Our starting design is an antibody Fv, modelled against an archaeal DtxR family iron (metal) dependent repressor.

Here is the target: MKTSEDREKYLESIDHFIREHGYARPLEIAEFLRVTPASVSQMLTKLSNDGLINYQKYRGMTISEKGMKVLENLNKKESSIYDLLKMVGCDEATAKEKACFFEHFIDDDLAEKFRNFTAKLKESKIDLPA

And here is the starting Fv: VH: EVQLVESGGGLIQPGGSLRLSCVVSGFTISDYWMSWIRQAPGKGLEWVSVINIQGVISYADSVKGRFTISRDSSQNTLYLQMNSLRAEDTAVYYCARPDGEESAWGQGTLVTVSS VL: DIQMTQSPSPLSASVGDRVTITCQASQDIDIELNWYQQKPGKAPKLLIHDASNLQAGVPSRFSGSGSGTDFTFTISSLQPEDIATYYCQQDLAFPFTFGGGTKVEIK

The two are predicted to dock like this:
């Protein structure tokens, strides 16, 4: 199994557990992301060194202001891709899954272009191709 | 000054029960992870149990179902309830705060399980 | 469970010798490894956490290194007061297993 090197996926996982339980535990993150506990340990250190989280092994973890801005930007990208996918005819489950997958691979400029395009389509009320 | 003082050890017959106590001072027990570690006479260290800040508990397989770790924040005390004791549970039992920068250990209390 | 294998055990050396103890984990533990010193009749004392971070007040002749599965603990110049048993312990995953220990003796 390949270790995830994507800092964004780890931040989303940490955010998920903090919102669901009030805390995030490394072993739960490992199980959720299907990676080894050693890989989680290594990535949490990297995220802490980059200032995206506050982490101490025996004290727990929180997401920093810088980390929250990364998550906010990811949510914007996800929404823009999700809206596009729904408009081209994807069902709800497919649109959510693929938006969540592709958000890590588009930059801010592309996401803005998607948002502008879907907004103009909604205003125009064009029937979309099947 | 940080101190951990274990008590409650002694001689007990197989199948018996004991409760170990560890009174801590110099810190609030619920702000830290707390552990029990044991050492059989002439043998190495064996991790027994932990309780973390959120109250999540884990046990070594050798004691699971027989031992219960708990804490009382009002008395600043860690406990180990030991039931169904066996000869192989004979050891010095240490109370510990397993924190890298702030690691602290007590001096241990001897539990002897013998007929 | 993650198994921790220490070597050598026991170890005899002279005052002033460089002493090296190794610890091998059965799986990758990143840097989540601690080194303890235990003198006869005393509780263990943490010397090194996270493979290489020396505790406050620990003499600089003690050091640790390694990551992954292979770790090394070194006393650069053995002193008479360093006679003790040394243990490694992983704290990545429960149970937080210890190595079997290395008793260091003076020749």
């Amino acid at each position: 199994m390949k270790t995830s090197e994507d800092r964004e996926k780890y931040l989303e996982s940490i955010d998920h557990f903090i919102r669901e339980h009030g805390y995030a535990r490394p072993l739960e993150i490992a199980e959720f992301l299907r990676v080894t506990p050693a890989s989680v340990s290594q990535m949490l250190t990297k995220l802490s060194n980059d200032g995206l989280i506050n982490y101490q092994k025996y004290r727990g973890m929180t997401i920093s202001e810088k980390g929250m801005k990364v998550l906010e930007n990811l949510n914007k990208k996800e929404s823009s891709i999700y809206d596009l996918l729904k408009m081209v005819g994807c069902d709800e489950a497919t649109a959510k899954e693929k938006a969540c997958f592709f958000e890590h691979f588009i930059d801010d400029d592309l996401a803005e272009k998607f948002r502008n395009f879907t907004a103009k389509l909604k205003e125009s009320k064009i029937d979309l191709p099947a | 000054e940080v101190q951990l003082v274990e008590s409650g050890g002694g001689l007990i017959q197989p199948g018996g029960s004991l409760r170990l106590s560890c009174v801590v001072s110099g810190f609030t027990i619920s702000d830290y992870w707390m552990s029990w570690i044991r050492q059989a006479p002439g043998k190495g260290l064996e991790w027994v149990s932990v309780i973390n800040i959120q109250g999540v508990i884990s046990y070594a397989d050798s004691v699971k179902g027989r031992f219960t770790i708990s804490r009382d924040s009002s008395q600043n005390t860690l406990y180990l309830q030991m039931n169904s004791l066996r000869a192989e549970d004979t050891a010095v039992y240490y109370c510990a705060r397993p924190d890298g920068e702030e690691s602290a250990w007590g001096q241990g209390t001897l539990v002897t399980v013998s007929s | 469970d993650i198994q921790m294998t220490q070597s050598p055990s026991p170890l005899s050396a002279s005052v002033g010798d460089r002493v090296t103890i190794t610890c091998q984990a059965s799986q990758d533990i990143d840097i989540e490894l601690n080194w303890y010193q235990q003198k006869p009749g005393k509780a263990p004392k943490l010397l090194i956490h996270d493979a290489s971070n020396l505790q406050a007040g620990v003499p600089s002749r003690f050091s640790g290194s390694g990551s992954g599965t292979d770790f090394t603990f070194t006393i650069s110049s053995l002193q008479p007061e360093d006679i003790a048993t040394y243990y490694c312990q992983q704290d990545l995953a429960f149970p937080f297993t210890f190595g079997g220990g290395t008793k260091v003796e003076i020749k």

Residues marked HC or LC belong to the binder's heavy or light chain, numbered sequentially along each; unmarked residues are the target's. The heavy chain surrounds Arg59, with salt bridges from HC Asp99 and HC Glu102. Both chains meet at Tyr58, and the light chain continues past Lys57 onto the helix carrying Pro37, Ala38, Ser41 and Gln42. All structures and binding effects here are computed, and only experiments could confirm them. We compare each mutant with the incumbent, the best design so far.

We begin with LC Leu92 to Val, and predicted binding is reduced. The leucine, in CDR-L3, packs against Pro37 and Ala38. The mutant has no reliable pose, so we can only infer that the shorter side chain covers this patch less well.

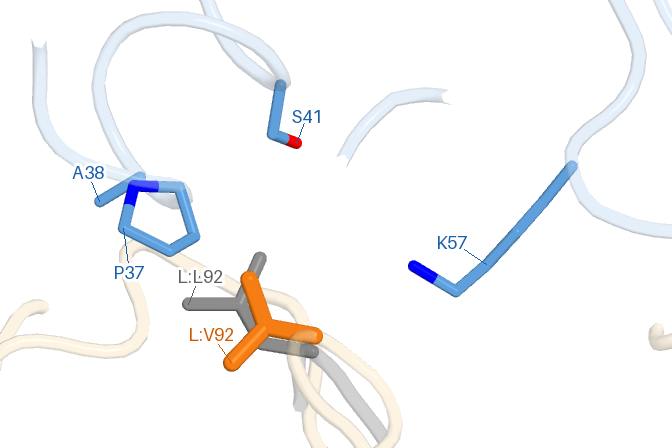
LC Leu92 to Val near Pro37, Ala38, Ser41 and Lys57, with the old side chain gray, the new one orange and the target's residues blue. These views use one predicted model apiece and draw its polar contacts as dashes; the text goes by what most predictions agree on, which may be fewer bonds.

Next door, LC Ala93 to Thr is predicted to bind better. Alanine makes no steady contact, whereas threonine rests against Pro37, so a little extra bulk seems to reach unused nonpolar surface. This becomes the incumbent.

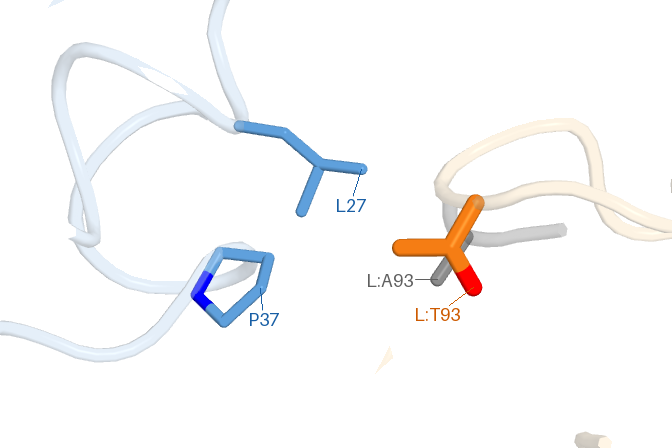
LC Ala93 to Thr, with Leu27 and Pro37.

With LC Phe96 to Leu, we expect a much weaker binder. The phenylalanine lies against Tyr58, and the mutant cannot be placed with confidence. Leucine's branched shape may fit poorly here, though that is conjecture.

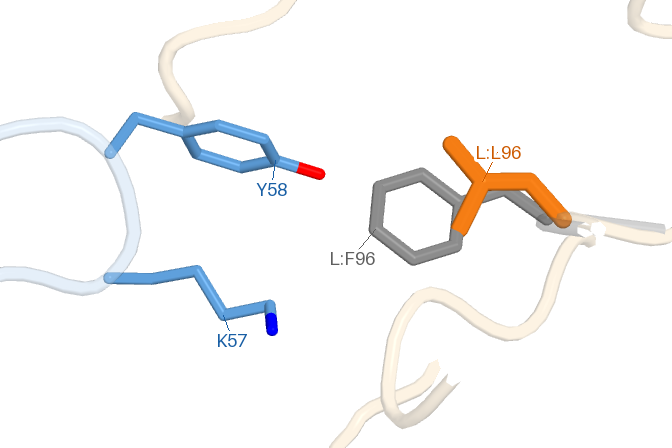
LC Phe96 to Leu, overlaid on the earlier pose beside Lys57 and Tyr58.

Over in CDR-L1, LC Asp30 to Asn improves predicted binding. Asparagine keeps the hydrogen bond to Ser41 and the packing on Ser41 and Gln42. It loses Ala38, while LC Glu32 now also packs on Ser41. Perhaps a neutral residue is more comfortable between the acidic LC Asp28 and LC Glu32. We carry it forward.

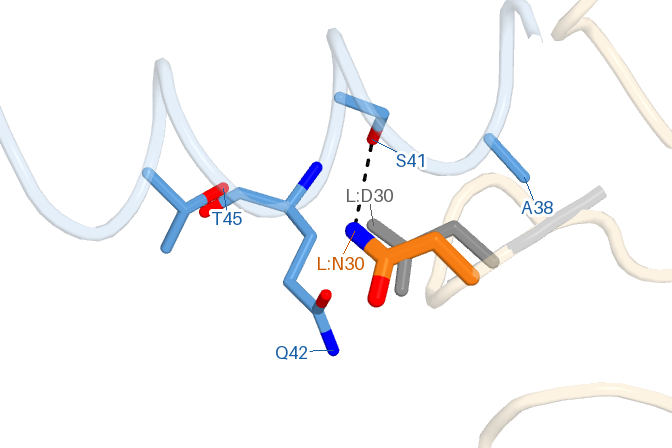
LC Asp30 to Asn, facing Ala38, Ser41, Gln42 and Thr45.

LC Glu32 to Tyr is predicted to bind far worse. The glutamate hydrogen-bonds to Ser41 and forms a salt bridge with Lys57. Tyrosine yields no dependable pose, plausibly because a bulky, neutral ring cannot stand in for a carboxylate here.

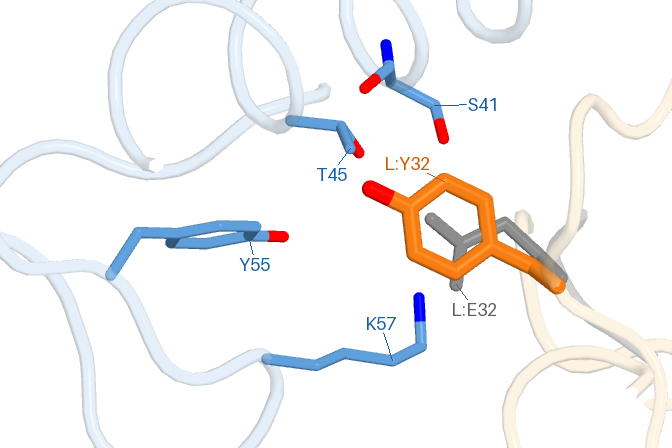
LC Glu32 to Tyr, overlaid on the earlier pose among Ser41, Thr45, Tyr55 and Lys57.

For LC Ile29 to Leu, predicted binding is essentially unchanged. Isoleucine has no consistent target contact, and leucine only grazes Ala38. HC Glu102 gains packing on Arg59, to no evident benefit, and the incumbent stays.

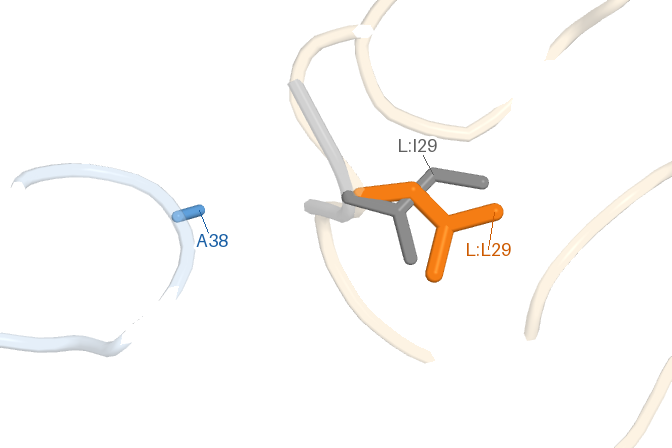
LC Ile29 to Leu, near Ala38.

Now a pair, LC Glu32 to Met with LC Leu92 to Gln: predicted binding is sharply reduced. No convincing pose emerges. We have removed the charge facing Lys57 and put a polar amide where leucine covers Pro37 and Ala38; either could be responsible.

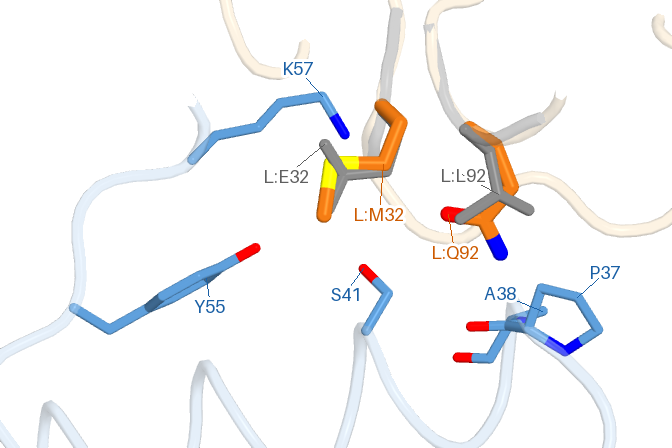
LC Glu32 to Met and LC Leu92 to Gln, overlaid on the earlier pose with Pro37, Ala38, Ser41, Tyr55 and Lys57.

Combining LC Asn30 to Phe with LC Phe96 to Met gives what we expect to be a stronger binder. The new ring gives up the hydrogen bond to Ser41 but spans Ala38, Ser41 and Gln42. Methionine only brushes Tyr58, and LC Phe94 gains packing on Leu27. Broader coverage of the helix is a tempting explanation, but we cannot divide the credit. Both mutations enter the incumbent.

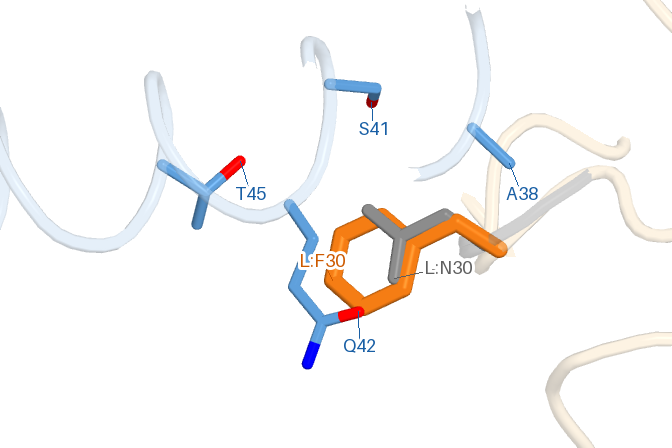
LC Asn30 to Phe, against Ala38, Ser41, Gln42 and Thr45.

LC Glu32 to Asp leaves predicted binding about where it is. In the present incumbent, the glutamate contacts Ser41 but no longer bridges to Lys57. Aspartate keeps the hydrogen bond, loses the packing and restores the bridge, and LC Asp91 pairs with Lys57 too. Either acid apparently serves, and we keep glutamate.

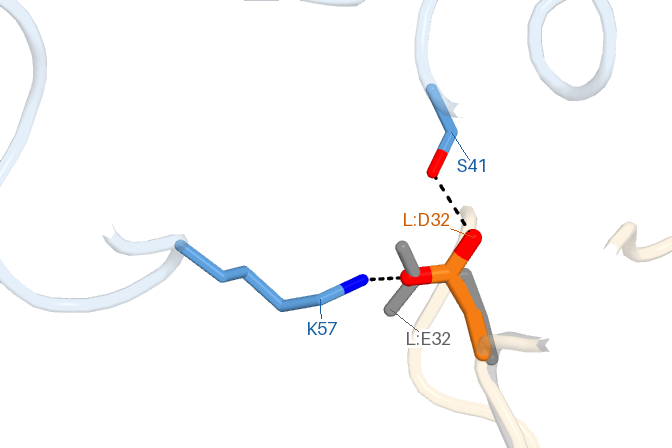
LC Glu32 to Asp, with Ser41 and Lys57.

HC Asp31 to Ser together with LC Leu92 to Val also makes little predicted difference. Neither residue at HC 31 engages the target steadily, and valine holds Pro37 while losing Ala38. The contacts do not tell us why valine is tolerated this time. We adopt neither mutation.

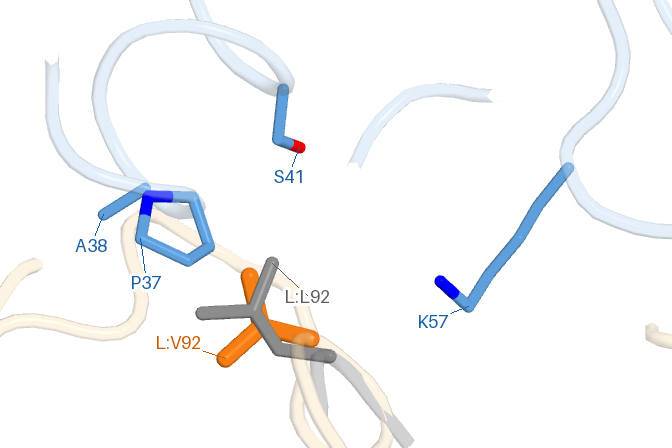
LC Leu92 to Val, shown with Pro37, Ala38, Ser41 and Lys57.

LC Asp91 to Arg is expected to be a far weaker binder. The aspartate packs on Lys57, makes a backbone hydrogen bond with it, and hydrogen-bonds to Tyr58. Arginine leaves the pose uncertain; a long, positive side chain beside a lysine probably brings both crowding and repulsion.

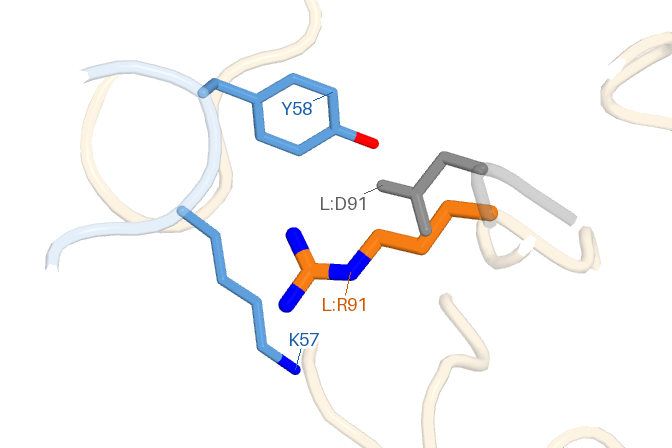
LC Asp91 to Arg, beside Lys57 and Tyr58.

Take HC Asn52 to Asp with LC Met96 to Trp, and predicted binding hardly moves. Aspartate, like asparagine, only skims Arg25, forming no salt bridge. Tryptophan restores real packing on Tyr58, yet the pair brings no net gain, so the incumbent stands.

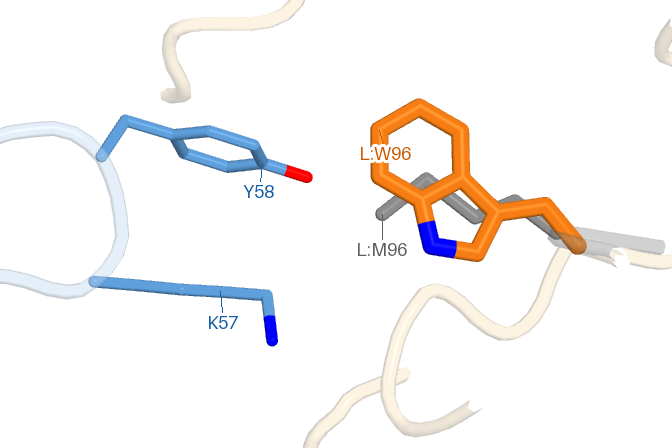
LC Met96 to Trp, with Lys57 and Tyr58.

When we change LC Leu92 to Tyr, predicted binding falls steeply. Leucine's fit against Pro37 and Ala38 gives way to no trustworthy pose at all, suggesting too little room for a large, rigid ring.

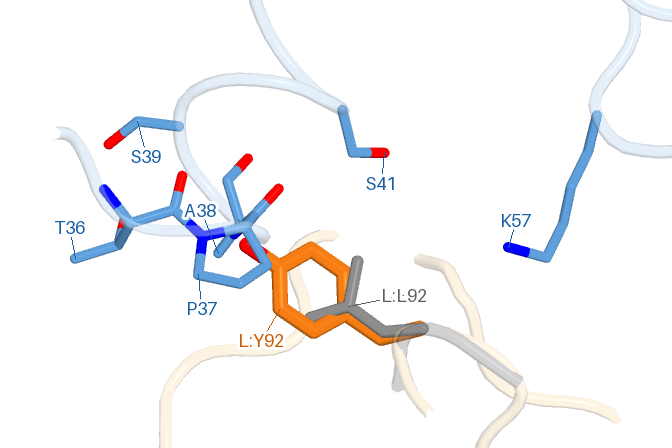
LC Leu92 to Tyr, overlaid on the earlier pose near Pro37, Ala38, Ser41 and Lys57.

HC Gln54 to Ile plus LC Asp28 to Leu is predicted to bind much worse. The original residues pack on Tyr23 and Ala38, respectively, and the mutant has no settled pose. Both mutations replace polar groups with hydrocarbon, but we cannot tell which does the damage.

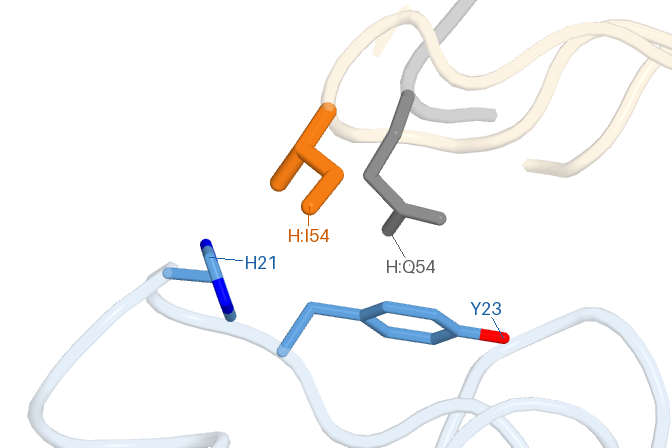
HC Gln54 to Ile, near His21 and Tyr23.

Reverting LC Phe30 to Asn and LC Thr93 to Ala reduces predicted binding. Asparagine recovers the Ser41 hydrogen bond and LC Met96 packs on Tyr58, but LC 30 loses Ala38 and LC 93 loses Pro37. That fits the earlier gain from threonine, without isolating the phenylalanine's contribution.

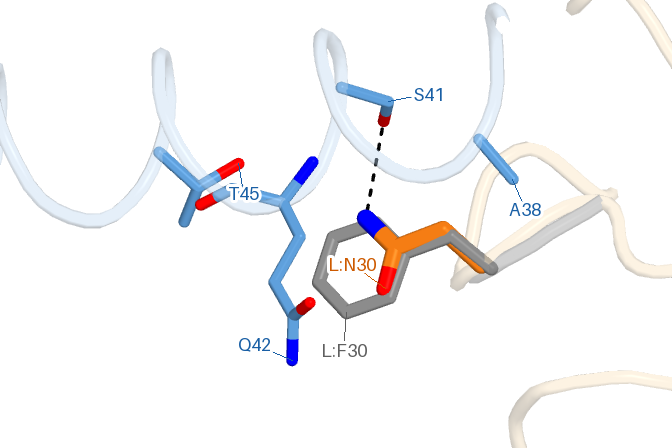
LC Phe30 to Asn, facing Ala38, Ser41, Gln42 and Thr45.

From LC Leu92 to Val with LC Phe94 to Leu, we expect a weaker binder. Valine again keeps only Pro37, and LC 94 loses Leu27. A new hydrogen bond from HC Tyr32 to Arg59 and packing of LC Met96 on Tyr58 apparently fail to compensate. Valine has a mixed history, so either mutation may contribute.

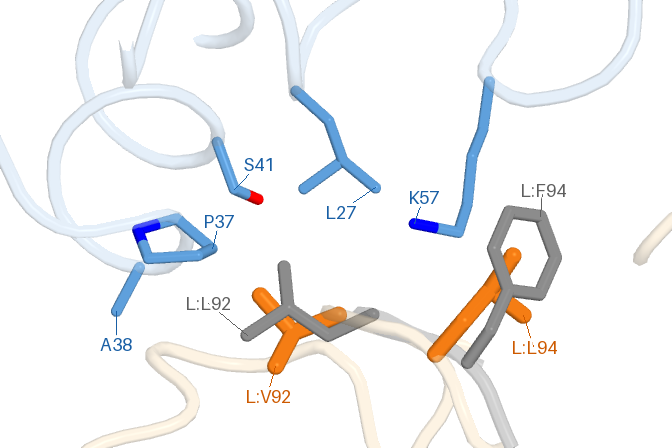
LC Leu92 to Val and LC Phe94 to Leu, with Leu27, Pro37, Ala38, Ser41 and Lys57.

Our best design therefore carries LC Asp30 to Phe, LC Ala93 to Thr and LC Phe96 to Met. It is predicted to bind far better than the start, with moderate confidence in the modelled interface.

Here is its sequence: VH: EVQLVESGGGLIQPGGSLRLSCVVSGFTISDYWMSWIRQAPGKGLEWVSVINIQGVISYADSVKGRFTISRDSSQNTLYLQMNSLRAEDTAVYYCARPDGEESAWGQGTLVTVSS VL: DIQMTQSPSPLSASVGDRVTITCQASQDIFIELNWYQQKPGKAPKLLIHDASNLQAGVPSRFSGSGSGTDFTFTISSLQPEDIATYYCQQDLTFPMTFGGGTKVEIK

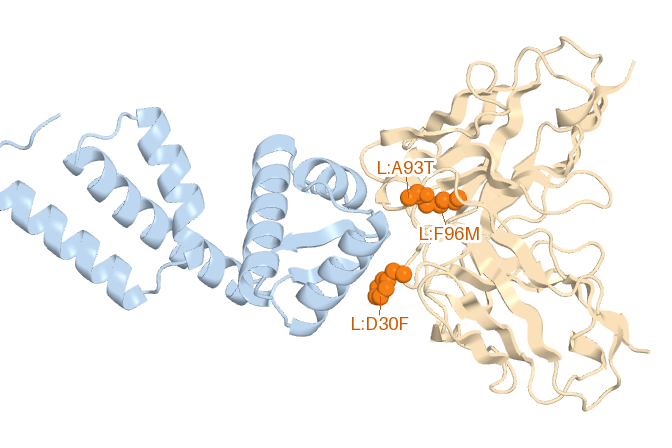
The final complex, with the target pale blue, the binder pale orange and side chains that differ from the start as orange spheres.

So what does this target want? The predictions favor close, largely nonpolar coverage of the helix and nearby Leu27: leucine at LC 92 on Pro37 and Ala38, threonine at LC 93 on Pro37, and, in combinations, phenylalanine at LC 30 and LC 94. They favor acids near Lys57, with aspartate at LC 91 and either acid at LC 32. The heavy chain holds Tyr58 with HC Trp33 and HC Pro98, and Arg59 with HC Tyr32, HC Asp99 and HC Glu102, though none of these is mutated here.

The predictions argue against arginine at LC 91, tyrosine at LC 32 or LC 92, and making HC 54 and LC 28 hydrophobic together. Valine at LC 92 is a risk, and at LC 96 leucine fares badly, while phenylalanine, methionine and tryptophan all appear workable in their respective backgrounds.